# Fitting an antibody to a helix and its neighboring loop

How does an antibody grip a surface that is partly greasy and partly charged? This site, on a putative pterin-4-alpha-carbinolamine dehydratase from Micrococcales, sets small alanines among lysine and glutamates on a helix, beside a loop bearing histidines. A binder must cover the nonpolar parts without leaving buried polar groups unpartnered.

Target: MTAFTGQELTDTLNDKGLTDWKPQGDAIGTRLLTGDFATGLDLVNKIGAAAEEAGHHPDITLTFPHVDIQLTSHDTGAVTERDLDLAGTISKLAASAGVKADPNAD

Starting antibody Fv: VH: EVQLVESGGGLVQPGGSLRLSCAASGFDIYSKKMHWVRQAPGKGLEWVASIIAILDMDSYADSVKGRFTISADTSKNTAYLQMNSLRAEDTAVYYCARGPPPIYDSGYRRPPENYWGQGTLVTVSS VL: DIQMTQSPSSLSASVGDRVTITCRASQSIDDDLAWYQQKPGKAPKLLIYSASNLFSGVPSRFSGSRSGTDFTLTISSLQPEDFATYYCQQYSSLRTFGQGTKVEIK

Folding the sequences together gives this model.
């Protein structure tokens, strides 16, 4: 299983069209601009179902204006293909809900 | 107690249509991936279709694409398989099932859900 | 599409024998491999999931192992109730079953 770090991770995110995600230490992250709590809760339930099906689980923070997602593979301590695949799924779920992302927000 | 109960099987002519039902009890199908799996007489198991209702996502085996449609009515906790343009090779026992998902996270200890119905026989014959 | 090549198609063995059944995946599926037992007229029963994990209530004489894309189900001491057909199933991408192995007791 390939671990992605440093510039290789950044290049891989760009190559996969995951521009809504950015490196965050040994992880990748995004902020989903949900705008209200009910929209965020609904999206979190969908992300949860996708994570259970993938067998791989993100860290999720739900607040009333946004949902923050962080992905890493704890067995390697780095980002792997599983993180990138689930990130793509999460981005599609957000897009389907009309939710924009701001990966540069802190 | 978790149960999956299939119904709607029977005898149908080639080119005909049939709708199978899978009534679930003991769990909510809305957020769970549900499968149809079939077995022709004397043959092995073949996955047919899957659905995750909360994600509005479905998928199909190549052998049934364009002819079969999987759906769910979450208010009745029931999954469906609409089978159109039936062929003799569709003759099989059809099972509704939920099987194990992948598990990649270390320390994940939740036992997998595994449920199968009793099956319903579909015979496509003139 | 991921193909599962299961062998042998049938075998005969005596009570107490060690029985080994193999499946080969056409590409990497990690540990996303299940083994099922099916008796005539019944739905399949899950024996092993994630290549090597014993499902609840399954006797300890059943075990699973993986070497690369090769997967093995072992019955350490065959019992009369083990007369059945066995299937492997990958669930890494869609779901694909092996052709089955019929185990007959001499």
């Amino acid at each position: 299983m390939t671990a992605f770090t440093g510039q290789e991770l950044t290049d891989t995110l760009n190559d996969k069209g995951l521009t809504d995600w950015k490196p965050q230490g040994d992880a990748i992250g995004t902020r989903l601009l949900t705008g209200d709590f009910a929209t965020g809760l609904d999206l979190v339930n969908k992300i949860g179902a996708a994570a259970e099906e993938a067998g791989h689980h993100p860290d999720i923070t739900l607040t009333f204006p946004h949902v923050d997602i962080q992905l890493t593979s704890h067995d390697t301590g780095a980002v792997t293909e599983r993180d990138l695949d689930l990130a793509g799924t999460i981005s599609k779920l957000a897009a389907s809900a009309g939710v924009k992302a701001d990966p540069n927000a802190d | 107690e978790v149960q999956l109960v299939e119904s709607g099987g029977g005898l149908v002519q080639p080119g005909g249509s049939l709708r199978l039902s899978c009534a679930a009890s003991g769990f909510d199908i809305y957020s769970k991936k549900m499968h149809w799996v079939r077995q022709a007489p004397g043959k092995g198991l073949e996955w047919v279709a899957s659905i995750i209702a909360i994600l509005d996502m479905d998928s199909y085996a190549d052998s049934v694409k364009g002819r079969f449609t999987i759906s769910a009515d979450t208010s009745k906790n029931t999954a469906y398989l609409q089978m159109n343009s039936l062929r003799a090779e569709d003759t099989a026992v059809y099972y509704c099932a939920r099987g194990p998902p992948p598990i990649y996270d270390s320390g994940y200890r939740r036992p997998p859900e595994n449920y199968w119905g009793q099956g319903t026989l579909v015979t496509v014959s003139s | 599409d991921i193909q599962m090549t299961q062998s042998p198609s049938s075998l005969s063995a005596s009570v107490g024998d060690r029985v080994t059944i193999t499946c080969r995946a056409s590409q990497s599926i990690d540990d996303d491999l299940a083994w099922y037992q099916q008796k005539p007229g019944k739905a399949p029963k899950l024996l092993i999931y994630s290549a090597s994990n014993l499902f609840s209530g399954v006797p300890s004489r059943f075990s699973g192992s993986r070497s690369g894309t090769d997967f093995t189900l072992t019955i350490s001491s065959l019992q009369p109730e083990d007369f059945a057909t066995y299937y492997c199933q990958q669930y890494s991408s869609l779901r694909t079953f092996g052709q089955g192995t019929k185990v007959e007791i001499k």

All structures and changes in binding here are predicted, not measured. Numbering runs sequentially along each chain. Each round edits the best design so far, called the template.

## Round 1

Problem: If we make the VH edit I to D at position 54, do we lose predicted affinity?

Solution: Yes, predicted affinity falls sharply. In CDR-H2, VH I54 rests against target N45 and K46, whereas the variant has no reliable pose. Aspartate might seem a partner for lysine, but it probably sacrifices useful nonpolar contact.

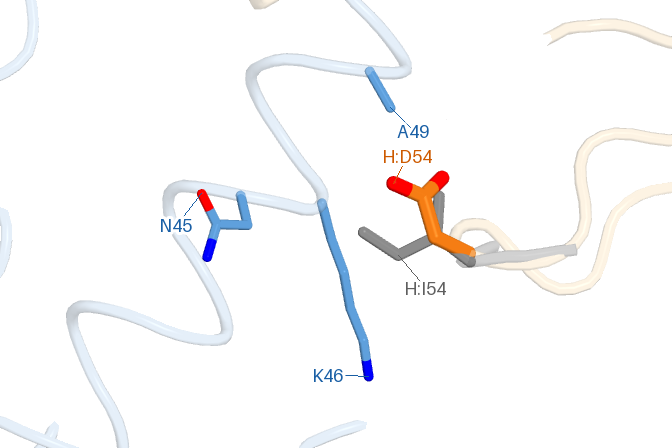
VH I to D at position 54, overlaid on the template's pose near N45, K46 and A49, with the old side chain gray, the new orange and target residues blue. In every panel, a dashed line is a polar contact in that particular model; the discussion ignores those that don't recur across predictions.

## Round 2

Problem: Can I to L at VH position 54 be regarded as beneficial?

Solution: No, it is predicted to be highly detrimental. Again no dependable pose emerges. Leucine is as greasy as isoleucine but branches farther from the backbone, so shape may matter here.

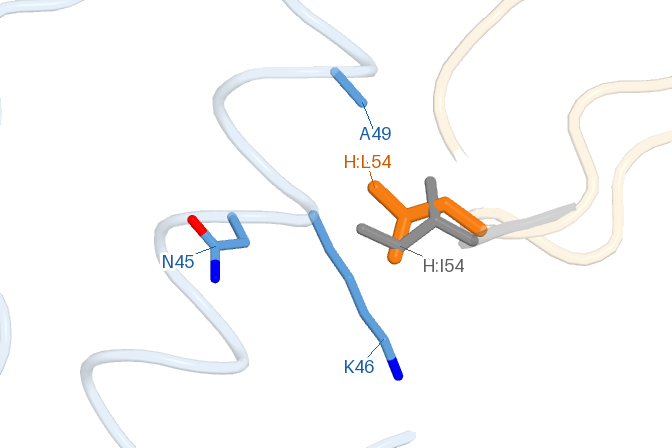
VH I to L at position 54, near target N45, K46 and A49.

## Round 3

Problem: Is the variant with S to Y at VH position 31 predicted to bind more tightly, and so worth synthesizing?

Solution: Yes, likely worth it: predicted binding improves, and this becomes the template. In CDR-H1, serine grazes target A49, while tyrosine makes no lasting contact. The benefit may be indirect, since VH I54 now reaches A49 and VH R110 hydrogen-bonds to the backbone of target E52.

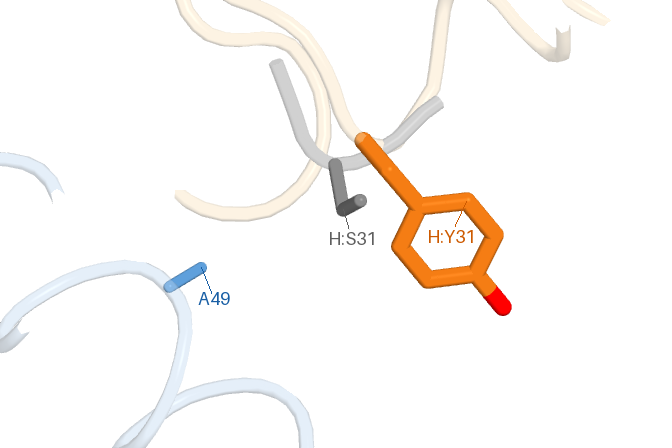
VH S to Y at position 31, near target A49.

## Round 4

Problem: What does I to L at VH position 54 do to modelled affinity on this template?

Solution: It lowers predicted affinity steeply. Isoleucine's fit against target N45, K46 and A49 gives way to an uncertain pose. VH Y31 alone does not make leucine acceptable.

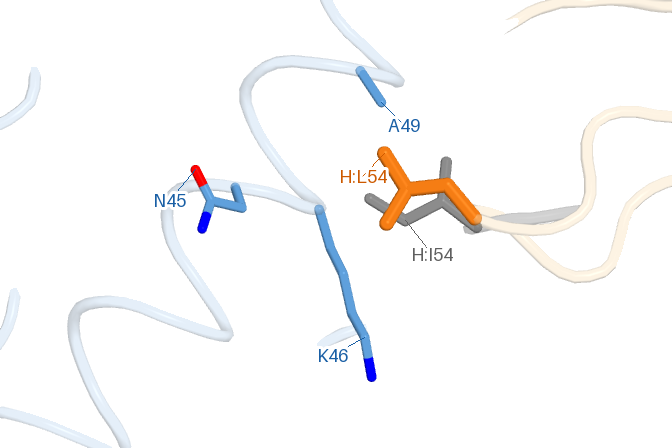
VH I to L at position 54, overlaid on the template's pose near target N45, K46 and A49.

## Round 5

Problem: If we change VH I to T at position 54, L to F at 55 and Y to N at 104, do we lose computed affinity?

Solution: Yes, predicted affinity collapses, and no pose is trustworthy. In the template, VH I54 and L55 cover the helix around target A49, with L55 reaching L93, while CDR-H3's Y104 hydrogen-bonds to target E52. All are disturbed together, so blame cannot be assigned.

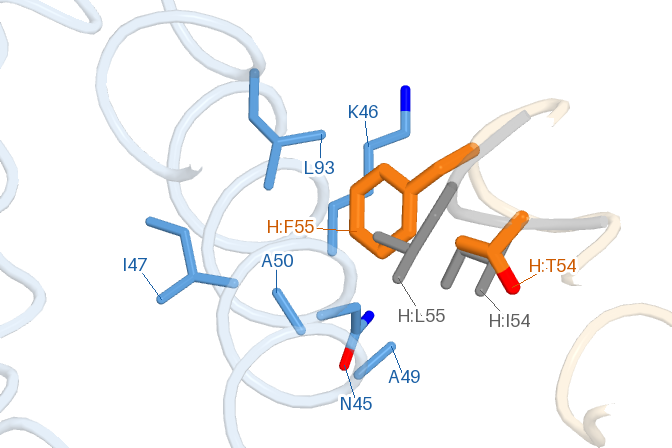
VH I to T at position 54 and L to F at 55, overlaid on the template's pose near target K46, A49, A50 and L93.

## Round 6

Problem: Is P to T at VH position 102 beneficial for engaging the target?

Solution: No, it is predicted to be detrimental. This CDR-H3 proline only brushes target E53, and threonine holds no steady contact. Proline's rigid ring may help shape the loop.

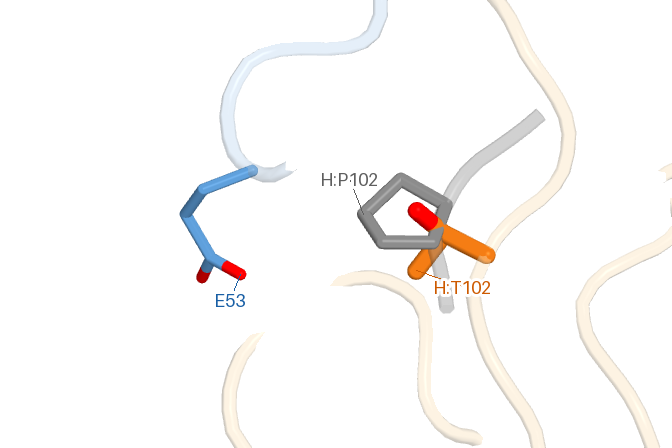
VH P to T at position 102, near target E53.

## Round 7

Problem: Is a variant with VH I to V at position 54, L to E at 55 and D to V at 105 worth making?

Solution: No, it is predicted to bind far worse, and its pose is unresolved. Valine shortens position 54, and glutamate brings charge to a patch including target A50 and L93. Removing CDR-H3's D105 forfeits a hydrogen bond to target H56 and a salt bridge with R82. Any of these could hurt.

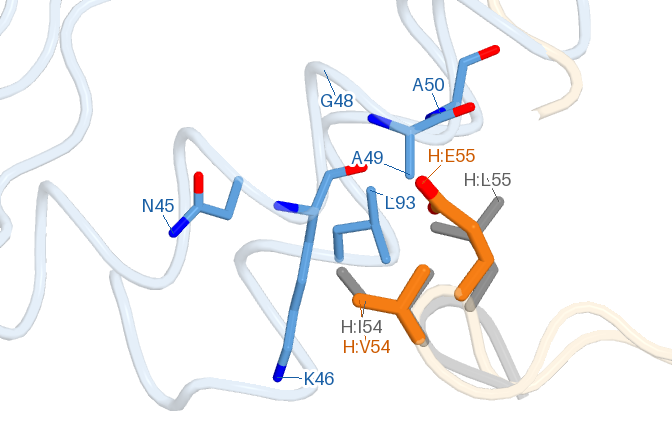
VH I to V at position 54 and L to E at 55, overlaid on the template's pose near target K46, A49, A50 and L93.

## Round 8

Problem: What is Y to R at VH position 104 expected to do to affinity?

Solution: It raises predicted affinity, giving a new template. Tyrosine hydrogen-bonds to target E52 and touches G55 and H57. Arginine instead bonds backbone to backbone with G55 and lies against R82, despite their like charges. VH D105 loses its salt bridge with R82 but gains a bond to target H57's backbone. A better seat on the target loop may outweigh those costs.

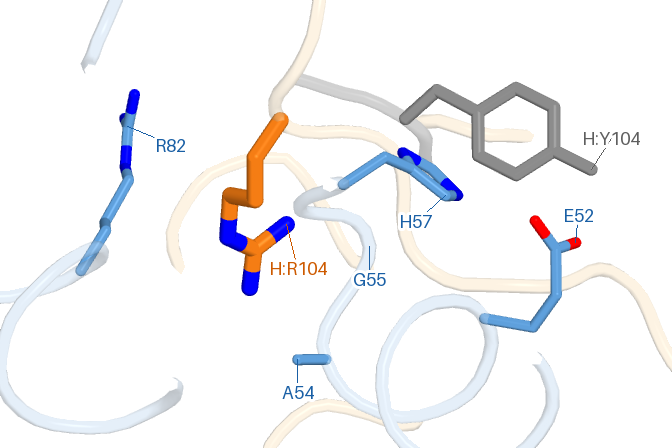
VH Y to R at position 104, near target E52, G55, H57 and R82.

## Round 9

Problem: If we change N to D at VH position 114, do we lose modelled affinity?

Solution: Yes, predicted affinity falls. Neither residue at this CDR-H3 position holds on to the target, yet VH P102 loses contact with target G55. The added charge may unsettle the antibody loop.

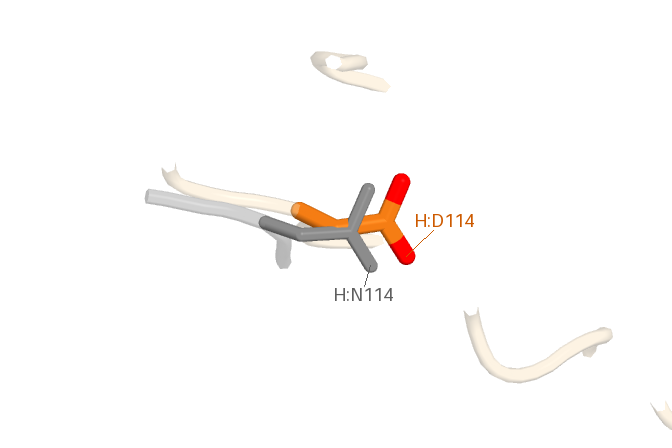
VH N to D at position 114, with no target residue close enough to draw.

## Round 10

Problem: Can I to L at VH position 54 be regarded as beneficial with R104 present?

Solution: No, it is predicted to be strongly detrimental. Leucine keeps target N45 and K46 and adds A49, while VH Y31 loses N45. These contacts do not explain so large a drop.

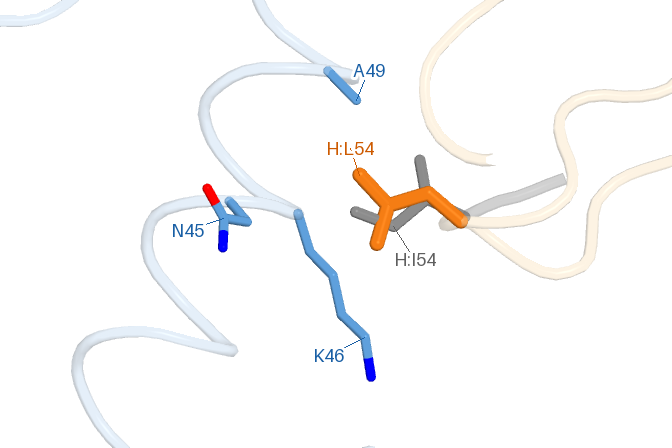
VH I to L at position 54, near target N45, K46 and A49.

## Round 11

Problem: Is a variant with VH Y to S at position 30, Y to T at 31 and I to F at 52 worth synthesizing?

Solution: No, it is predicted to bind worse. The pose shifts. In CDR-H2, phenylalanine adds target A50 to isoleucine's contact with E53. Position 31 trades target N45 for A49, position 30 has no steady contact either way, and VH K33 exchanges its salt bridge with E53 for a backbone hydrogen bond. No single edit can be blamed.

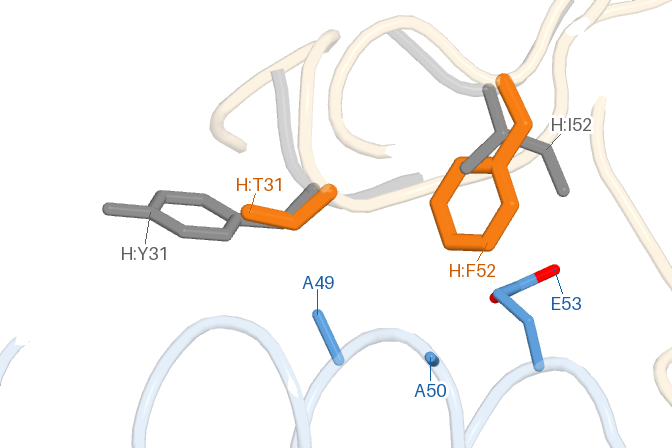
VH I to F at position 52 and Y to T at 31, near target A49, A50 and E53, with the old binder overlaid on the new pose.

## Round 12

Problem: What do VH M to I at position 34, I to F at 52 and I to L at 54 together do to computed affinity?

Solution: They raise predicted affinity, and all pass into the template. The pose shifts again, with VH F52 covering target A50 and E53. VH L54 leaves target N45 to sit on K46, A49 and L93, while VH Y31 reaches A49 and VH L55 reaches T89. Position 34, in CDR-H1, has no steady contact before or after.

Phenylalanine, common to both shifted poses, may create a setting that suits leucine, though credit belongs to the combination.

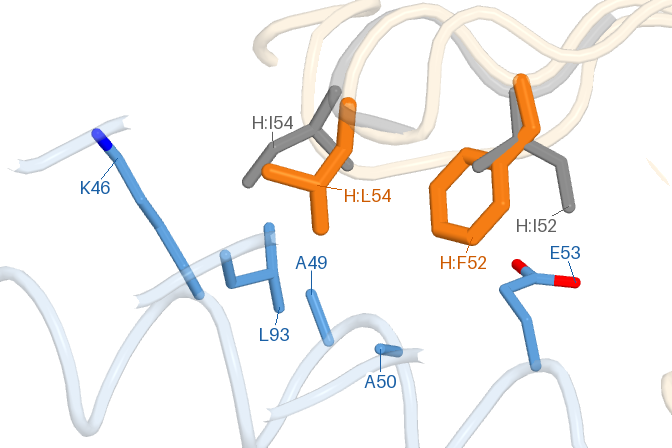
VH I to F at position 52 and I to L at 54, near target K46, A49, A50, E53 and L93, with the old binder overlaid on the new pose.

## Round 13

Problem: If we change D to T at VH position 105, are we expected to lose affinity?

Solution: No, predicted affinity is about the same, so the template keeps aspartate. Threonine gives up target H56 but preserves hydrogen bonds to G55 and H57. Hydrogen bonding seems to matter more here than negative charge.

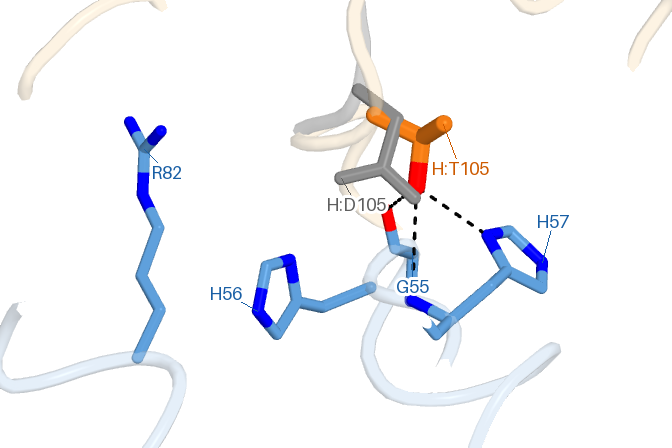
VH D to T at position 105, near target G55, H56, H57 and R82.

## Round 14

Problem: Are VH L to N at position 54, P to Y at 102 and Y to F at 108 jointly beneficial?

Solution: No, they are predicted to be severely detrimental, leaving no credible pose. Asparagine puts a polar group where leucine meets target A49 and L93, and tyrosine replaces the rigid proline. Phenylalanine lacks the hydroxyl that CDR-H3's Y108 likely offers target E52. We cannot separate these effects.

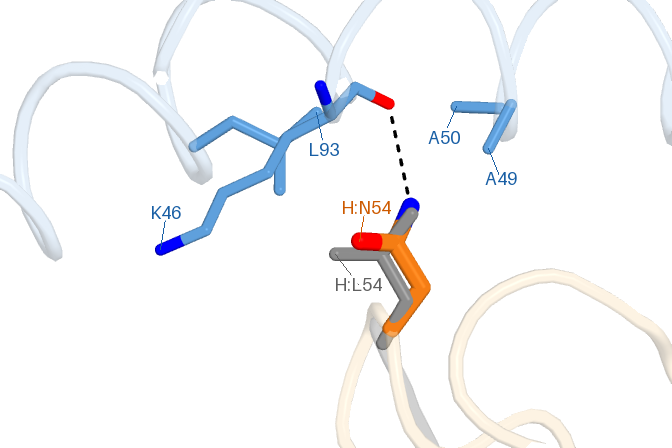
VH L to N at position 54, near target K46, A49, A50 and L93.

## Round 15

Problem: Is F to L at VH position 52 predicted to strengthen binding, and so worth making?

Solution: No, the variant is predicted to bind worse. Leucine retains target E53 but loses A50, suggesting that the broad ring is needed to span both.

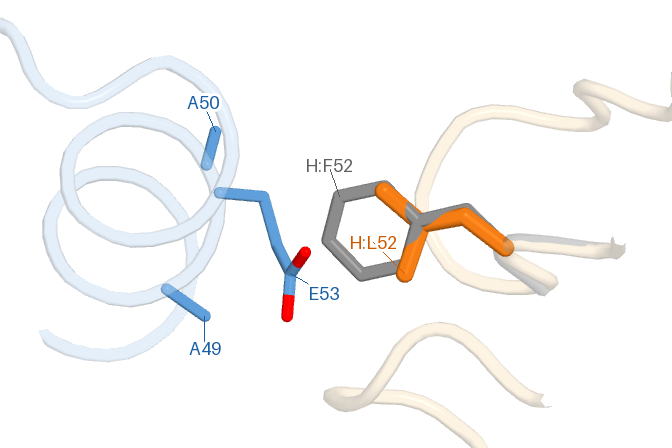
VH F to L at position 52, near target A49, A50 and E53.

## Round 16

Problem: What does Y to S at VH position 31 do to modelled affinity?

Solution: It lowers predicted affinity. Tyrosine now lies against target K46 and A49, whereas serine only skims A49 and E53. VH K33 also loses its backbone hydrogen bond to E53. Serine appears too small to cover this surface.

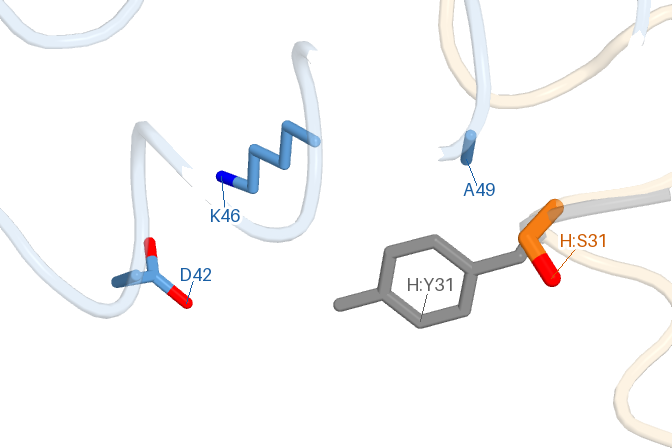
VH Y to S at position 31, near target D42, K46 and A49.

## Round 17

Problem: If we change Y to T at VH position 31, do we lose computed affinity?

Solution: Yes, predicted affinity falls. Threonine touches target A49 but misses K46, and the same VH K33 bond disappears. Tyrosine's reach seems to be what counts.

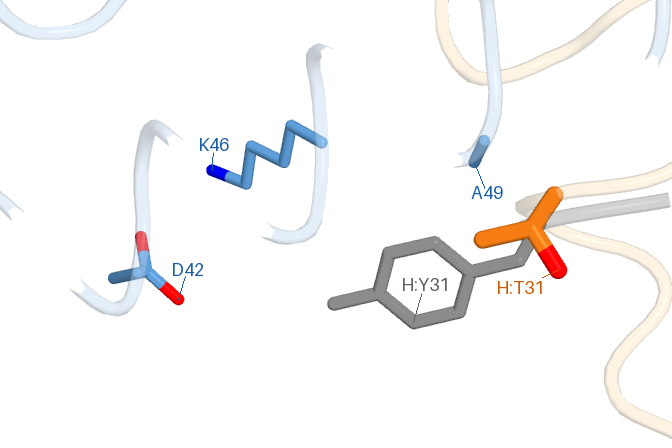
VH Y to T at position 31, near target D42, K46 and A49.

## What this target wants

The best design comes from round 12 and carries VH Y31, I34, F52, L54 and R104, with VL unchanged. It is predicted to bind far better than the start, with a confidently modelled interface.

Final design: VH: EVQLVESGGGLVQPGGSLRLSCAASGFDIYYKKIHWVRQAPGKGLEWVASIFALLDMDSYADSVKGRFTISADTSKNTAYLQMNSLRAEDTAVYYCARGPPPIRDSGYRRPPENYWGQGTLVTVSS VL: DIQMTQSPSSLSASVGDRVTITCRASQSIDDDLAWYQQKPGKAPKLLIYSASNLFSGVPSRFSGSRSGTDFTLTISSLQPEDFATYYCQQYSSLRTFGQGTKVEIK

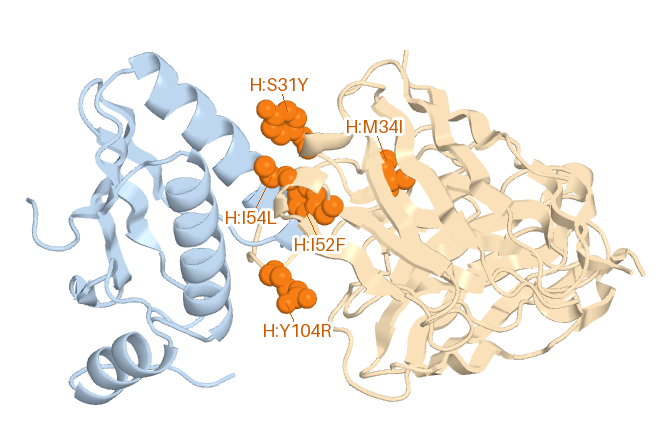
The final complex, with the target pale blue, the binder pale orange and side chains that differ from the start as orange spheres.

Along the helix, the predictions favor broad nonpolar cover: aromatic VH Y31 over target K46 and A49, aromatic F52 over A50 and E53, and aliphatic L54 and L55 reaching L93. Leucine at 54 is favored only alongside F52 and I34, and isoleucine is preferred in the earlier templates.

Around the target loop, they favor hydrogen bonding: VH R104 to the backbone of G55, and aspartate or threonine at 105 to G55 and H57. VH K33 engages target E53, while VH Y108 and R110 hold E52, though none of these is tested alone.

They argue against shrinking VH positions 31 or 52, placing aspartate at 54 or 114, and replacing P102, and they suggest judging each side chain together with its neighbors.